The starting design is an antibody Fv against a helix-turn-helix transcriptional regulator from an unclassified Leisingera. Its heavy chain (HC) rests on a helical surface and reaches into an adjoining loop, which the light chain (LC) also holds. All structures here are models, and every effect on binding is a prediction drawn from them.

Target: MQTGDLAALSGRSVPTFNREFRRIFGASPAQWRKQRKLDQAKGLLENTREAVTGIGLAVGYDSTSHFISAFKKQFGMTPGQFRAAIAAADP

Starting design: VH: QVQLVQSGAEVKKPGESVKVSCKASGYTSNNYFMHWVRQAPGQGLEWMGWIFLNNGVTQYNEKFKGRVTITADKSTSTAYMELSSLRSEDTAVYYCARADYDLGYWGQGTTVTVSS VL: DIQMTQSPSSLSASVGDRVTITCKASQNVGSDVAWYQQKPGKAPKLLISSYNKLQSGVPSRFSGSGSGTDFTLTISSLQPEDFATYFCQQSDDYPYTFGQGTKVEIK

Modelled complex:
């Protein structure tokens, strides 16, 4: 569901909806949805041994490189690095 | 507590299709992958693909792409694997399996026999 | 495809013996290896995940070691219930692949 769809359902213009959403949630609706996808991916990396490419696809990325870049931007490391760090820390 | 129950054995002729079901029960969310793995008589295990239950996204072993279709019905917690254009070498036990980290939960297996 | 090659294909051993099964990957798979036990007519049972993480309910006589391309499953003191076929499996890259299996038999 796009930002415009949510704004229309709320009876607000897109700029007004984005302002209120950001005030309440600290991020734009689009940024918030992206963060949730990446949070889901992080959980899958922690709780499964599925390949990184499959996890990216499962959470809605059509490009593994885009997924890796987005994950690194949000979490400071690639999905592969994150999983390696968890494996090293877990006895 | 997670339990996977598969549909019963099937006998098929070459060229036909088979659809095997796998119902998950117990404590479940839709945030998991269901895998399909087969084992020919006296042979090792072969990964066929998975479906992510949350949104129906699939990944297939290219060996079977074009012949295998994996689907799911979230309302019944049931996954399905359909294999078309059956050959005698498709005779195998077909398993569904779910990760609890790795593939920790397995169905009982469905024997599919393909013979003339 | 990543090939997983197990050694030996079969072995005979006595109760109490130390048993070692190896698995070699055709390329580096990091730590993404699992080990399964399978008895006739039954589904595989997960023993070891992430090359060395013992699953809940699996006896401590089972252990895993290795890294990269060379992985080992060890049974420190073989018990009667351990006579089965053992498989390694990699989940580093698609398609996921299993070793051909190692059958452990009573001597």
């Amino acid at each position: 569901m796009q930002t415009g769809d949510l704004a229309a359902l709320s009876g607000r213009s897109v700029p007004t909806f984005n302002r209120e959403f950001r005030r309440i949630f600290g991020a734009s609706p689009a940024q918030w949805r992206k963060q949730r996808k990446l949070d889901q991916a992080k959980g899958l990396l922690e709780n499964t041994r599925e390949a990184v490419t499959g996890i990216g696809l499962a959470v809605g990325y059509d490009s593994t490189s885009h997924f890796i870049s987005a994950f690194k931007k949000q979490f400071g490391m690639t999905p592969g690095q994150f999983r390696a760090a968890i494996a090293a820390a877990d006895p | 507590q997670v339990q996977l129950v598969q549909s019963g054995a099937e006998v098929k002729k070459p060229g036909e299709s088979v659809k095997v079901s796998c119902k998950a029960s117990g404590y479940t969310s839709n945030n998991y992958f269901m895998h399909w793995v087969r084992q020919a008589p006296g042979q090792g295990l072969e990964w066929m693909g998975w479906i992510f239950l949350n949104n129906g996204v699939t990944q297939y072993n290219e060996k079977f792409k074009g012949r295998v279709t994996i689907t799911a019905d979230k309302s019944t917690s049931t996954a399905y694997m359909e294999l078309s254009s059956l050959r005698s070498e498709d005779t195998a036990v077909y398993y569904c399996a779910r990760a609890d980290y790795d593939l920790g939960y397995w169905g009982q297996g469905t024997t599919v026999t393909v013979s003339s | 495809d990543i090939q997983m090659t197990q050694s030996p294909s079969s072995l005979s051993a006595s109760v109490g013996d130390r048993v070692t099964i190896t698995c070699k990957a055709s390329q580096n798979v990091g730590s993404d290896v699992a080990w399964y036990q399978q008895k006739p007519g039954k589904a595989p049972k997960l023993l070891i995940s992430s090359y060395n993480k013992l699953q809940s309910g699996v006896p401590s006589r089972f252990s895993g070691s290795g890294s990269g391309t060379d992985f080992t499953l060890t049974i420190s003191s073989l018990q009667p219930e351990d006579f089965a076929t053992y498989f390694c499996q990699q989940s580093d890259d698609y398609p996921y692949t299993f070793g051909q299996g190692t059958k452990v038999e009573i001597k």

Numbering is sequential along each chain, and residues without an HC or LC label belong to the target. HC Phe33 and HC Phe52 cover Leu44 and Ala58. In the loop, Glu50 hydrogen-bonds to HC His35 and LC Tyr96, while Arg49 forms a salt bridge with LC Asp32. Each mutant is built on and compared with the template, the best design so far.

The first mutant has isoleucine in place of HC Phe33 and leucine in place of LC Ser50, and is a far poorer predicted binder. It yields no reliable pose. HC Phe33 lies against Leu44, Glu50 and Ala58, a surface that a smaller, branched side chain may cover poorly, although the two substitutions cannot be separated.

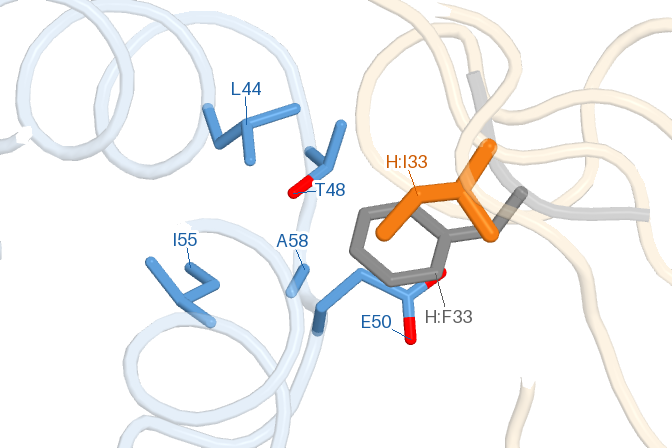
Isoleucine in place of HC Phe33 near Leu44, Glu50 and Ala58, with the old side chain gray, the new one orange and target residues blue. The close-ups each come from a single predicted structure, whose polar contacts are dashed; a bond that most other predictions lack is treated as absent in the text.

Lysine in place of HC Phe52, asparagine in place of LC Asp92 and tryptophan in place of LC Tyr94 are together predicted to be very harmful. The complex cannot be placed with confidence. Lysine may suit the nonpolar Leu44 and Ala58 poorly, and tryptophan may crowd Ala51 and Gly54, where the tyrosine sits.

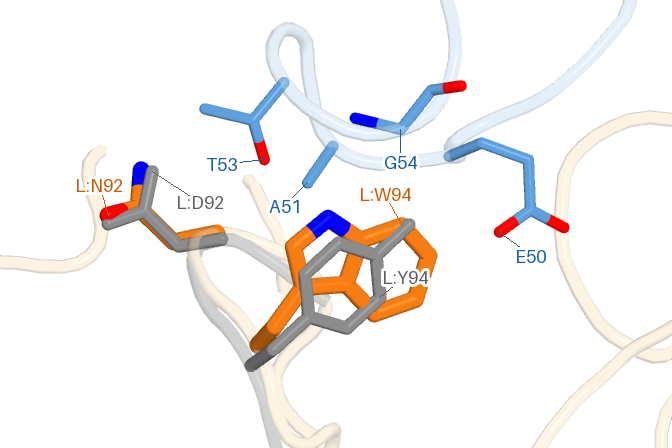
Tryptophan at LC 94 and asparagine at LC 92, overlaid on the template's pose, with Glu50, Ala51, Thr53 and Gly54.

With glutamate in place of LC Asp32, glutamine in place of LC Ser49 and histidine in place of LC Ser91, the mutant is superior by the score. LC Glu32 preserves the salt bridge to Arg49, and LC Gln49 makes no lasting contact. LC His91 keeps serine's hydrogen bond to the Arg49 backbone and adds packing against that residue, which may outweigh the packing lost between HC Tyr101 and Asn47. This mutant becomes the template.

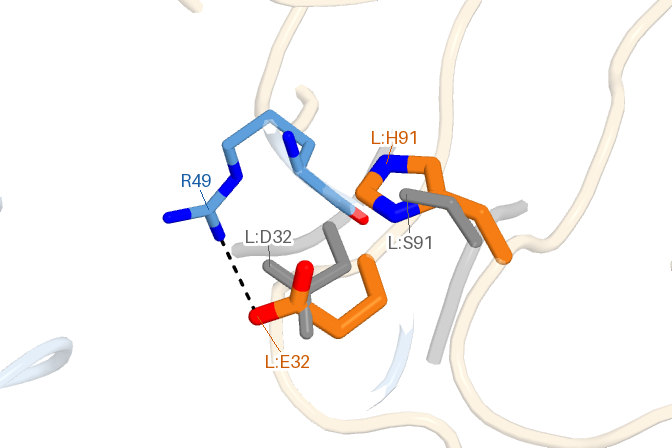
Histidine at LC 91 and glutamate at LC 32, with Arg49.

A mutant with tyrosine in place of HC Phe33, proline in place of HC Thr58 and arginine in place of LC Ser31 is much less likely to bind, by the model. No dependable pose emerges. The added hydroxyl may fit badly beside Leu44 and Ala58, but proline could also distort its loop, and arginine could repel Arg49.

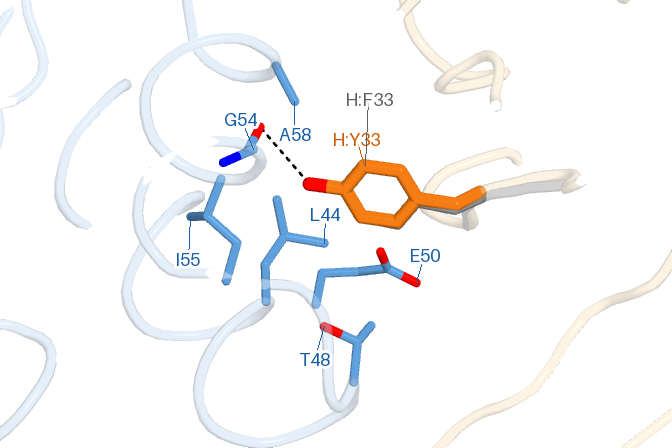
Tyrosine at HC 33, with Leu44, Glu50, Gly54 and Ala58.

Combining glutamate in place of LC Ser50, methionine in place of LC Asp92 and asparagine in place of LC Tyr96 is computed to be unfavorable. LC Glu50 turns a hydrogen bond with Arg49 into a salt bridge, and LC Met92 remains peripheral. LC Asn96, however, loses the tyrosine's hydrogen bonds to Glu50 and the Ala51 backbone, along with its packing, which is the likeliest cost.

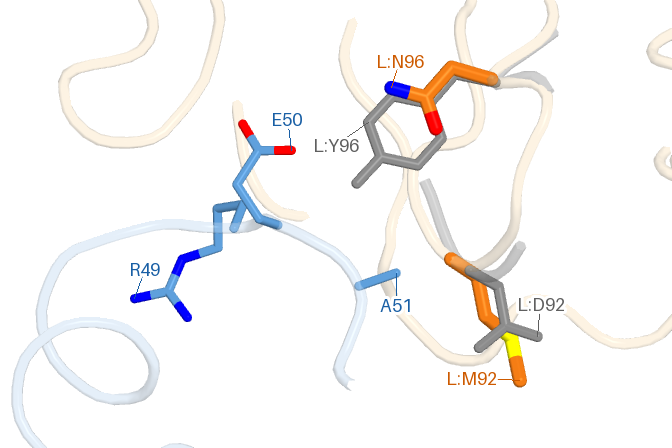
Asparagine at LC 96 and methionine at LC 92, with Arg49, Glu50 and Ala51.

Serine in place of HC His35, isoleucine in place of HC Phe52 and lysine in place of HC Asp100 give a mutant that is far inferior by the score. Its placement is uncertain. Serine is probably too short to reach Glu50 as histidine does, and isoleucine removes a ring from Leu44 and Ala58.

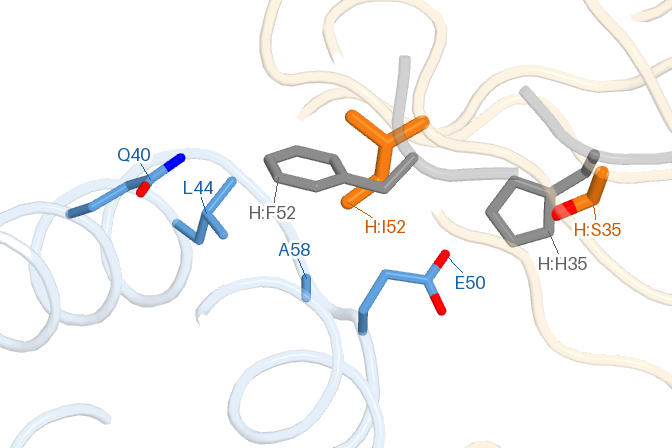
Isoleucine at HC 52 and serine at HC 35, with Gln40, Leu44, Glu50 and Ala58.

Lysine in place of HC Phe33, glutamine in place of LC Glu32 and phenylalanine in place of LC Asp92 make a much poorer predicted binder, again without a trustworthy pose. The substitutions remove both the ring over Leu44 and Ala58 and the charge that pairs with Arg49, and either loss could matter.

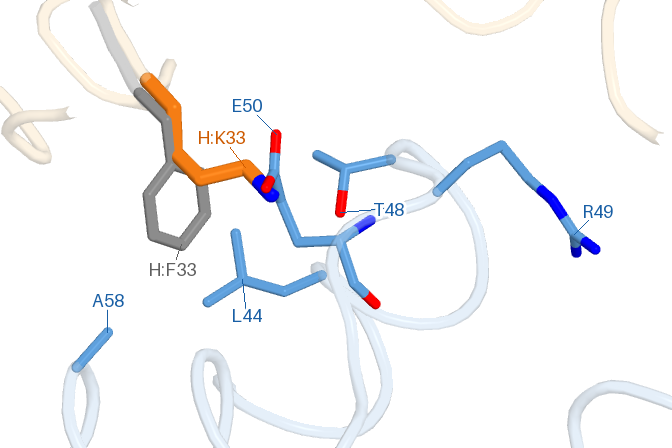
Lysine at HC 33, overlaid on the template's pose, with Leu44, Glu50 and Ala58.

The next mutant carries tyrosine in place of HC Asn31, asparagine in place of HC Asp100 and aspartate in place of LC Ser31, and is inferior by the score. HC Tyr31 shifts the hydrogen bond with Gln40 to that residue's backbone and lies against Gln40 and Leu44, while the other two positions contribute little before or after. HC Tyr101 also gains a backbone bond to Asn47, so the contacts do not explain the decline.

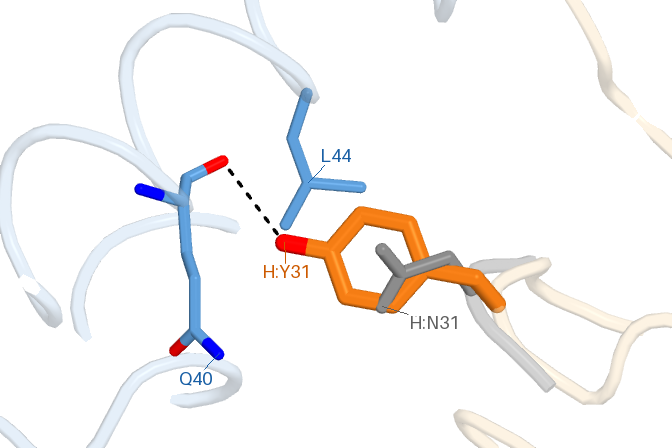
Tyrosine at HC 31, with Gln40 and Leu44.

Lysine in place of LC Asp92, alone, is predicted to be helpful. Both side chains only graze Ala51, so no direct contact accounts for the gain. Reversing the charge may improve the electrostatics around the acidic Glu50. The lysine joins the template.

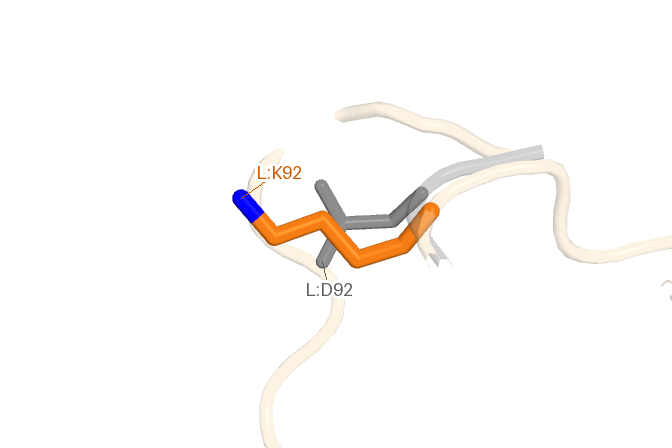
Lysine at LC 92, with no target residue near enough to draw.

With aspartate in place of HC Ala99 and tryptophan in place of LC Tyr96, the design is more likely to bind, by the model. Where alanine only brushes the loop, HC Asp99 nestles against it, hydrogen-bonds to the backbone of Arg49 and Glu50, and forms a salt bridge with Arg49. These gains may offset the nearby like charge of Glu50. LC Trp96 gives up the tyrosine's hydrogen bonds but lays a broad ring against Arg49 and Glu50, and LC Tyr94 takes over the bond to the Ala51 backbone. Both substitutions are carried forward.

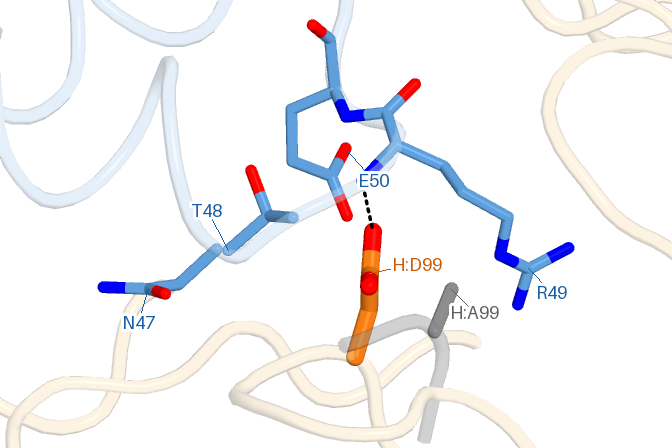
Aspartate at HC 99, with Asn47, Thr48, Arg49 and Glu50.

Tyrosine in place of HC Asp100, glycine in place of HC Asp102 and leucine in place of LC Ser50 are jointly computed to be favorable. HC Tyr100 settles against Asn47, while HC Gly102 hardly meets Arg49. LC Leu50, replacing a serine that has by now lost contact, fits against Arg49 and the helical residues Arg83, Ile86 and Ala87. LC Glu32 now pairs with Arg83 and LC Tyr51 reaches Ala87, though HC Asp99 loses its salt bridge. The wider footprint probably explains the gain, and it suggests that the first mutant suffered mainly from its isoleucine, although the background differs. This is the new template.

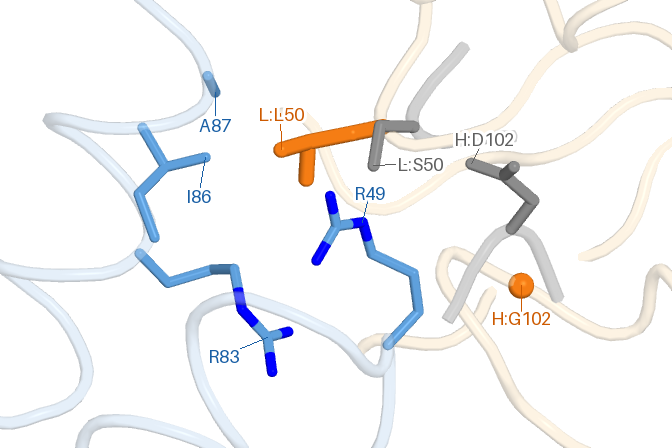
Leucine at LC 50 and glycine at HC 102, with Arg49, Arg83, Ile86 and Ala87.

Alanine in place of HC Asp99, tyrosine in place of LC Glu32 and serine in place of LC His91 are predicted to be strongly harmful. The hydrogen bonds from HC 99 and LC 91 to the loop backbone disappear, as does the salt bridge to Arg83, and LC Leu50 no longer rests on Arg83 or Ile86. The binder thus appears to loosen at the loop and the helix together.

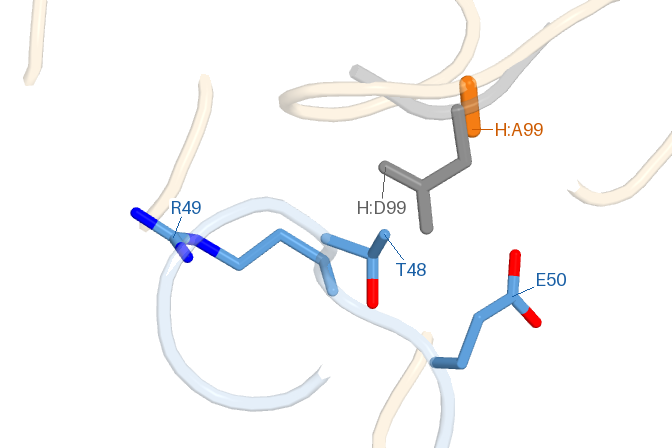
Alanine at HC 99, with Thr48, Arg49 and Glu50.

Leucine in place of HC Thr58 with asparagine in place of LC Ser31 leaves the score essentially level. HC 58 only skims Leu57 either way. LC Asn31 sits closer against Ala87, and HC Phe33 and HC Val57 add some packing, without evident benefit. The template is unchanged.

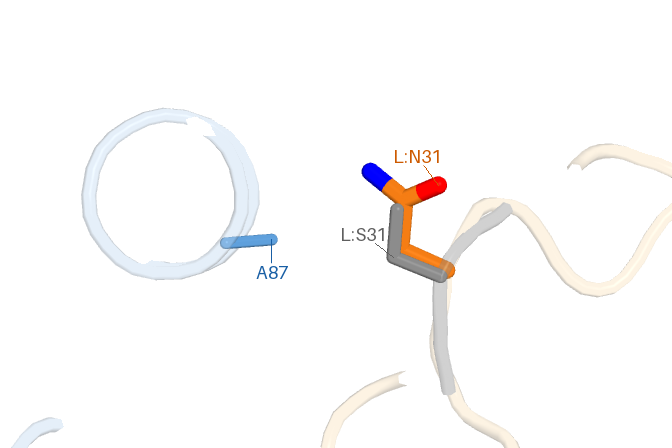
Asparagine at LC 31, with Ala87.

Glycine in place of HC Gln59 is predicted to be harmless, but brings no gain and is not kept. The glutamine has only a glancing contact with Gly54, which HC Phe33 now covers. LC His91 loses its bond to the Arg49 backbone, suggesting that this bond alone is not decisive.

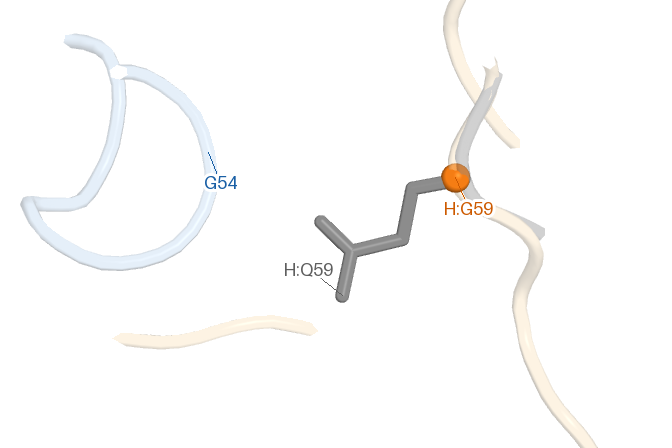
Glycine at HC 59, with Gly54.

A mutant with lysine in place of HC Asp99, leucine in place of HC Gly102 and valine in place of LC Tyr51 is computed to be highly unfavorable. Although opposite in charge to Glu50, lysine scarcely touches it and loses aspartate's backbone hydrogen bonds, which suggests that those bonds matter more than charge matching. LC Val51 falls short of Ala87, HC Leu102 holds no contact, and the salt bridge from LC Glu32 to Arg83 also breaks.

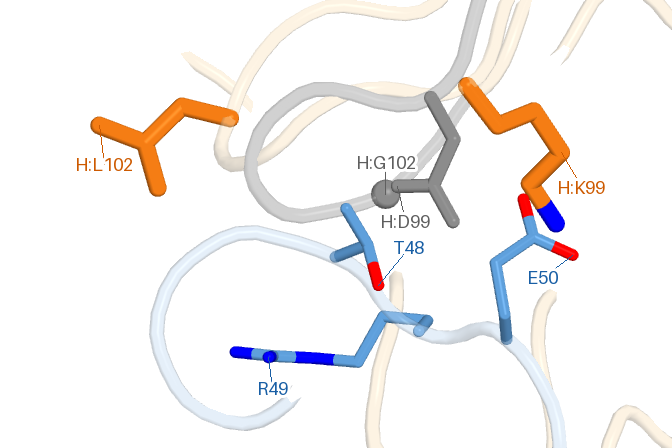
Lysine at HC 99 and leucine at HC 102, with Thr48, Arg49 and Glu50.

Leucine in place of HC Tyr101 is computed to be neutral. Both residues lie against Asn47 and bond to it backbone to backbone, so the aromatic ring seems dispensable. The tyrosine stays.

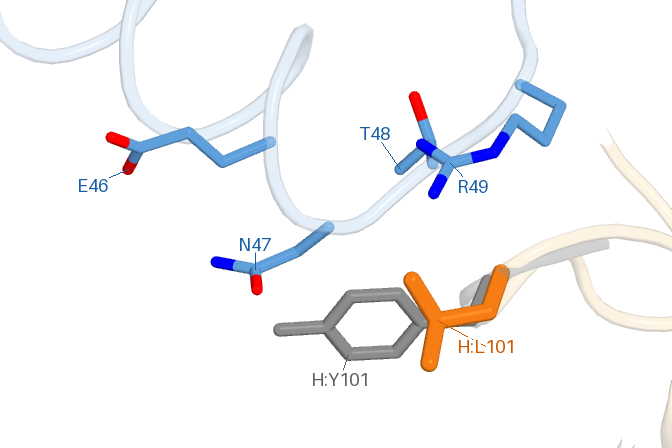
Leucine at HC 101, with Glu46, Asn47, Thr48 and Arg49.

The best design is therefore the template that took up LC Leu50, and it is a far better predicted binder than the start, with a confidently modeled interface. Its substitutions are HC Asp99, Tyr100 and Gly102, and LC Glu32, Gln49, Leu50, His91, Lys92 and Trp96.

Final design: VH: QVQLVQSGAEVKKPGESVKVSCKASGYTSNNYFMHWVRQAPGQGLEWMGWIFLNNGVTQYNEKFKGRVTITADKSTSTAYMELSSLRSEDTAVYYCARDYYGLGYWGQGTTVTVSS VL: DIQMTQSPSSLSASVGDRVTITCKASQNVGSEVAWYQQKPGKAPKLLIQLYNKLQSGVPSRFSGSGSGTDFTLTISSLQPEDFATYFCQQHKDYPWTFGQGTKVEIK

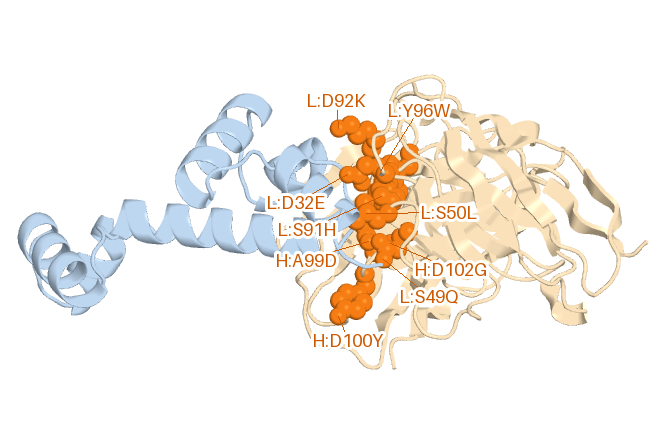
The final complex, with the target pale blue, the binder pale orange and side chains that differ from the start as orange spheres.

The predictions favor a binder that holds three neighboring surfaces. Over Leu44 and Ala58, they favor phenylalanine at HC 33 and HC 52. At the loop from Thr48 to Ala51, they favor aspartate at HC 99 to bond to the backbone, histidine at HC 35 to bond to Glu50, and rings at LC 91, 94 and 96 for packing. Along the helix bearing Arg83, Ile86 and Ala87, they favor glutamate at LC 32, a nonpolar leucine at LC 50 and tyrosine at LC 51. Lysine is preferred to aspartate at LC 92, while HC 58, 59 and 101 tolerate the changes tried. The changes to avoid are replacing either phenylalanine, putting alanine or lysine at HC 99, removing the charge at LC 32 and shrinking the ring at LC 96 to a small polar group, though each was tested only alongside other substitutions.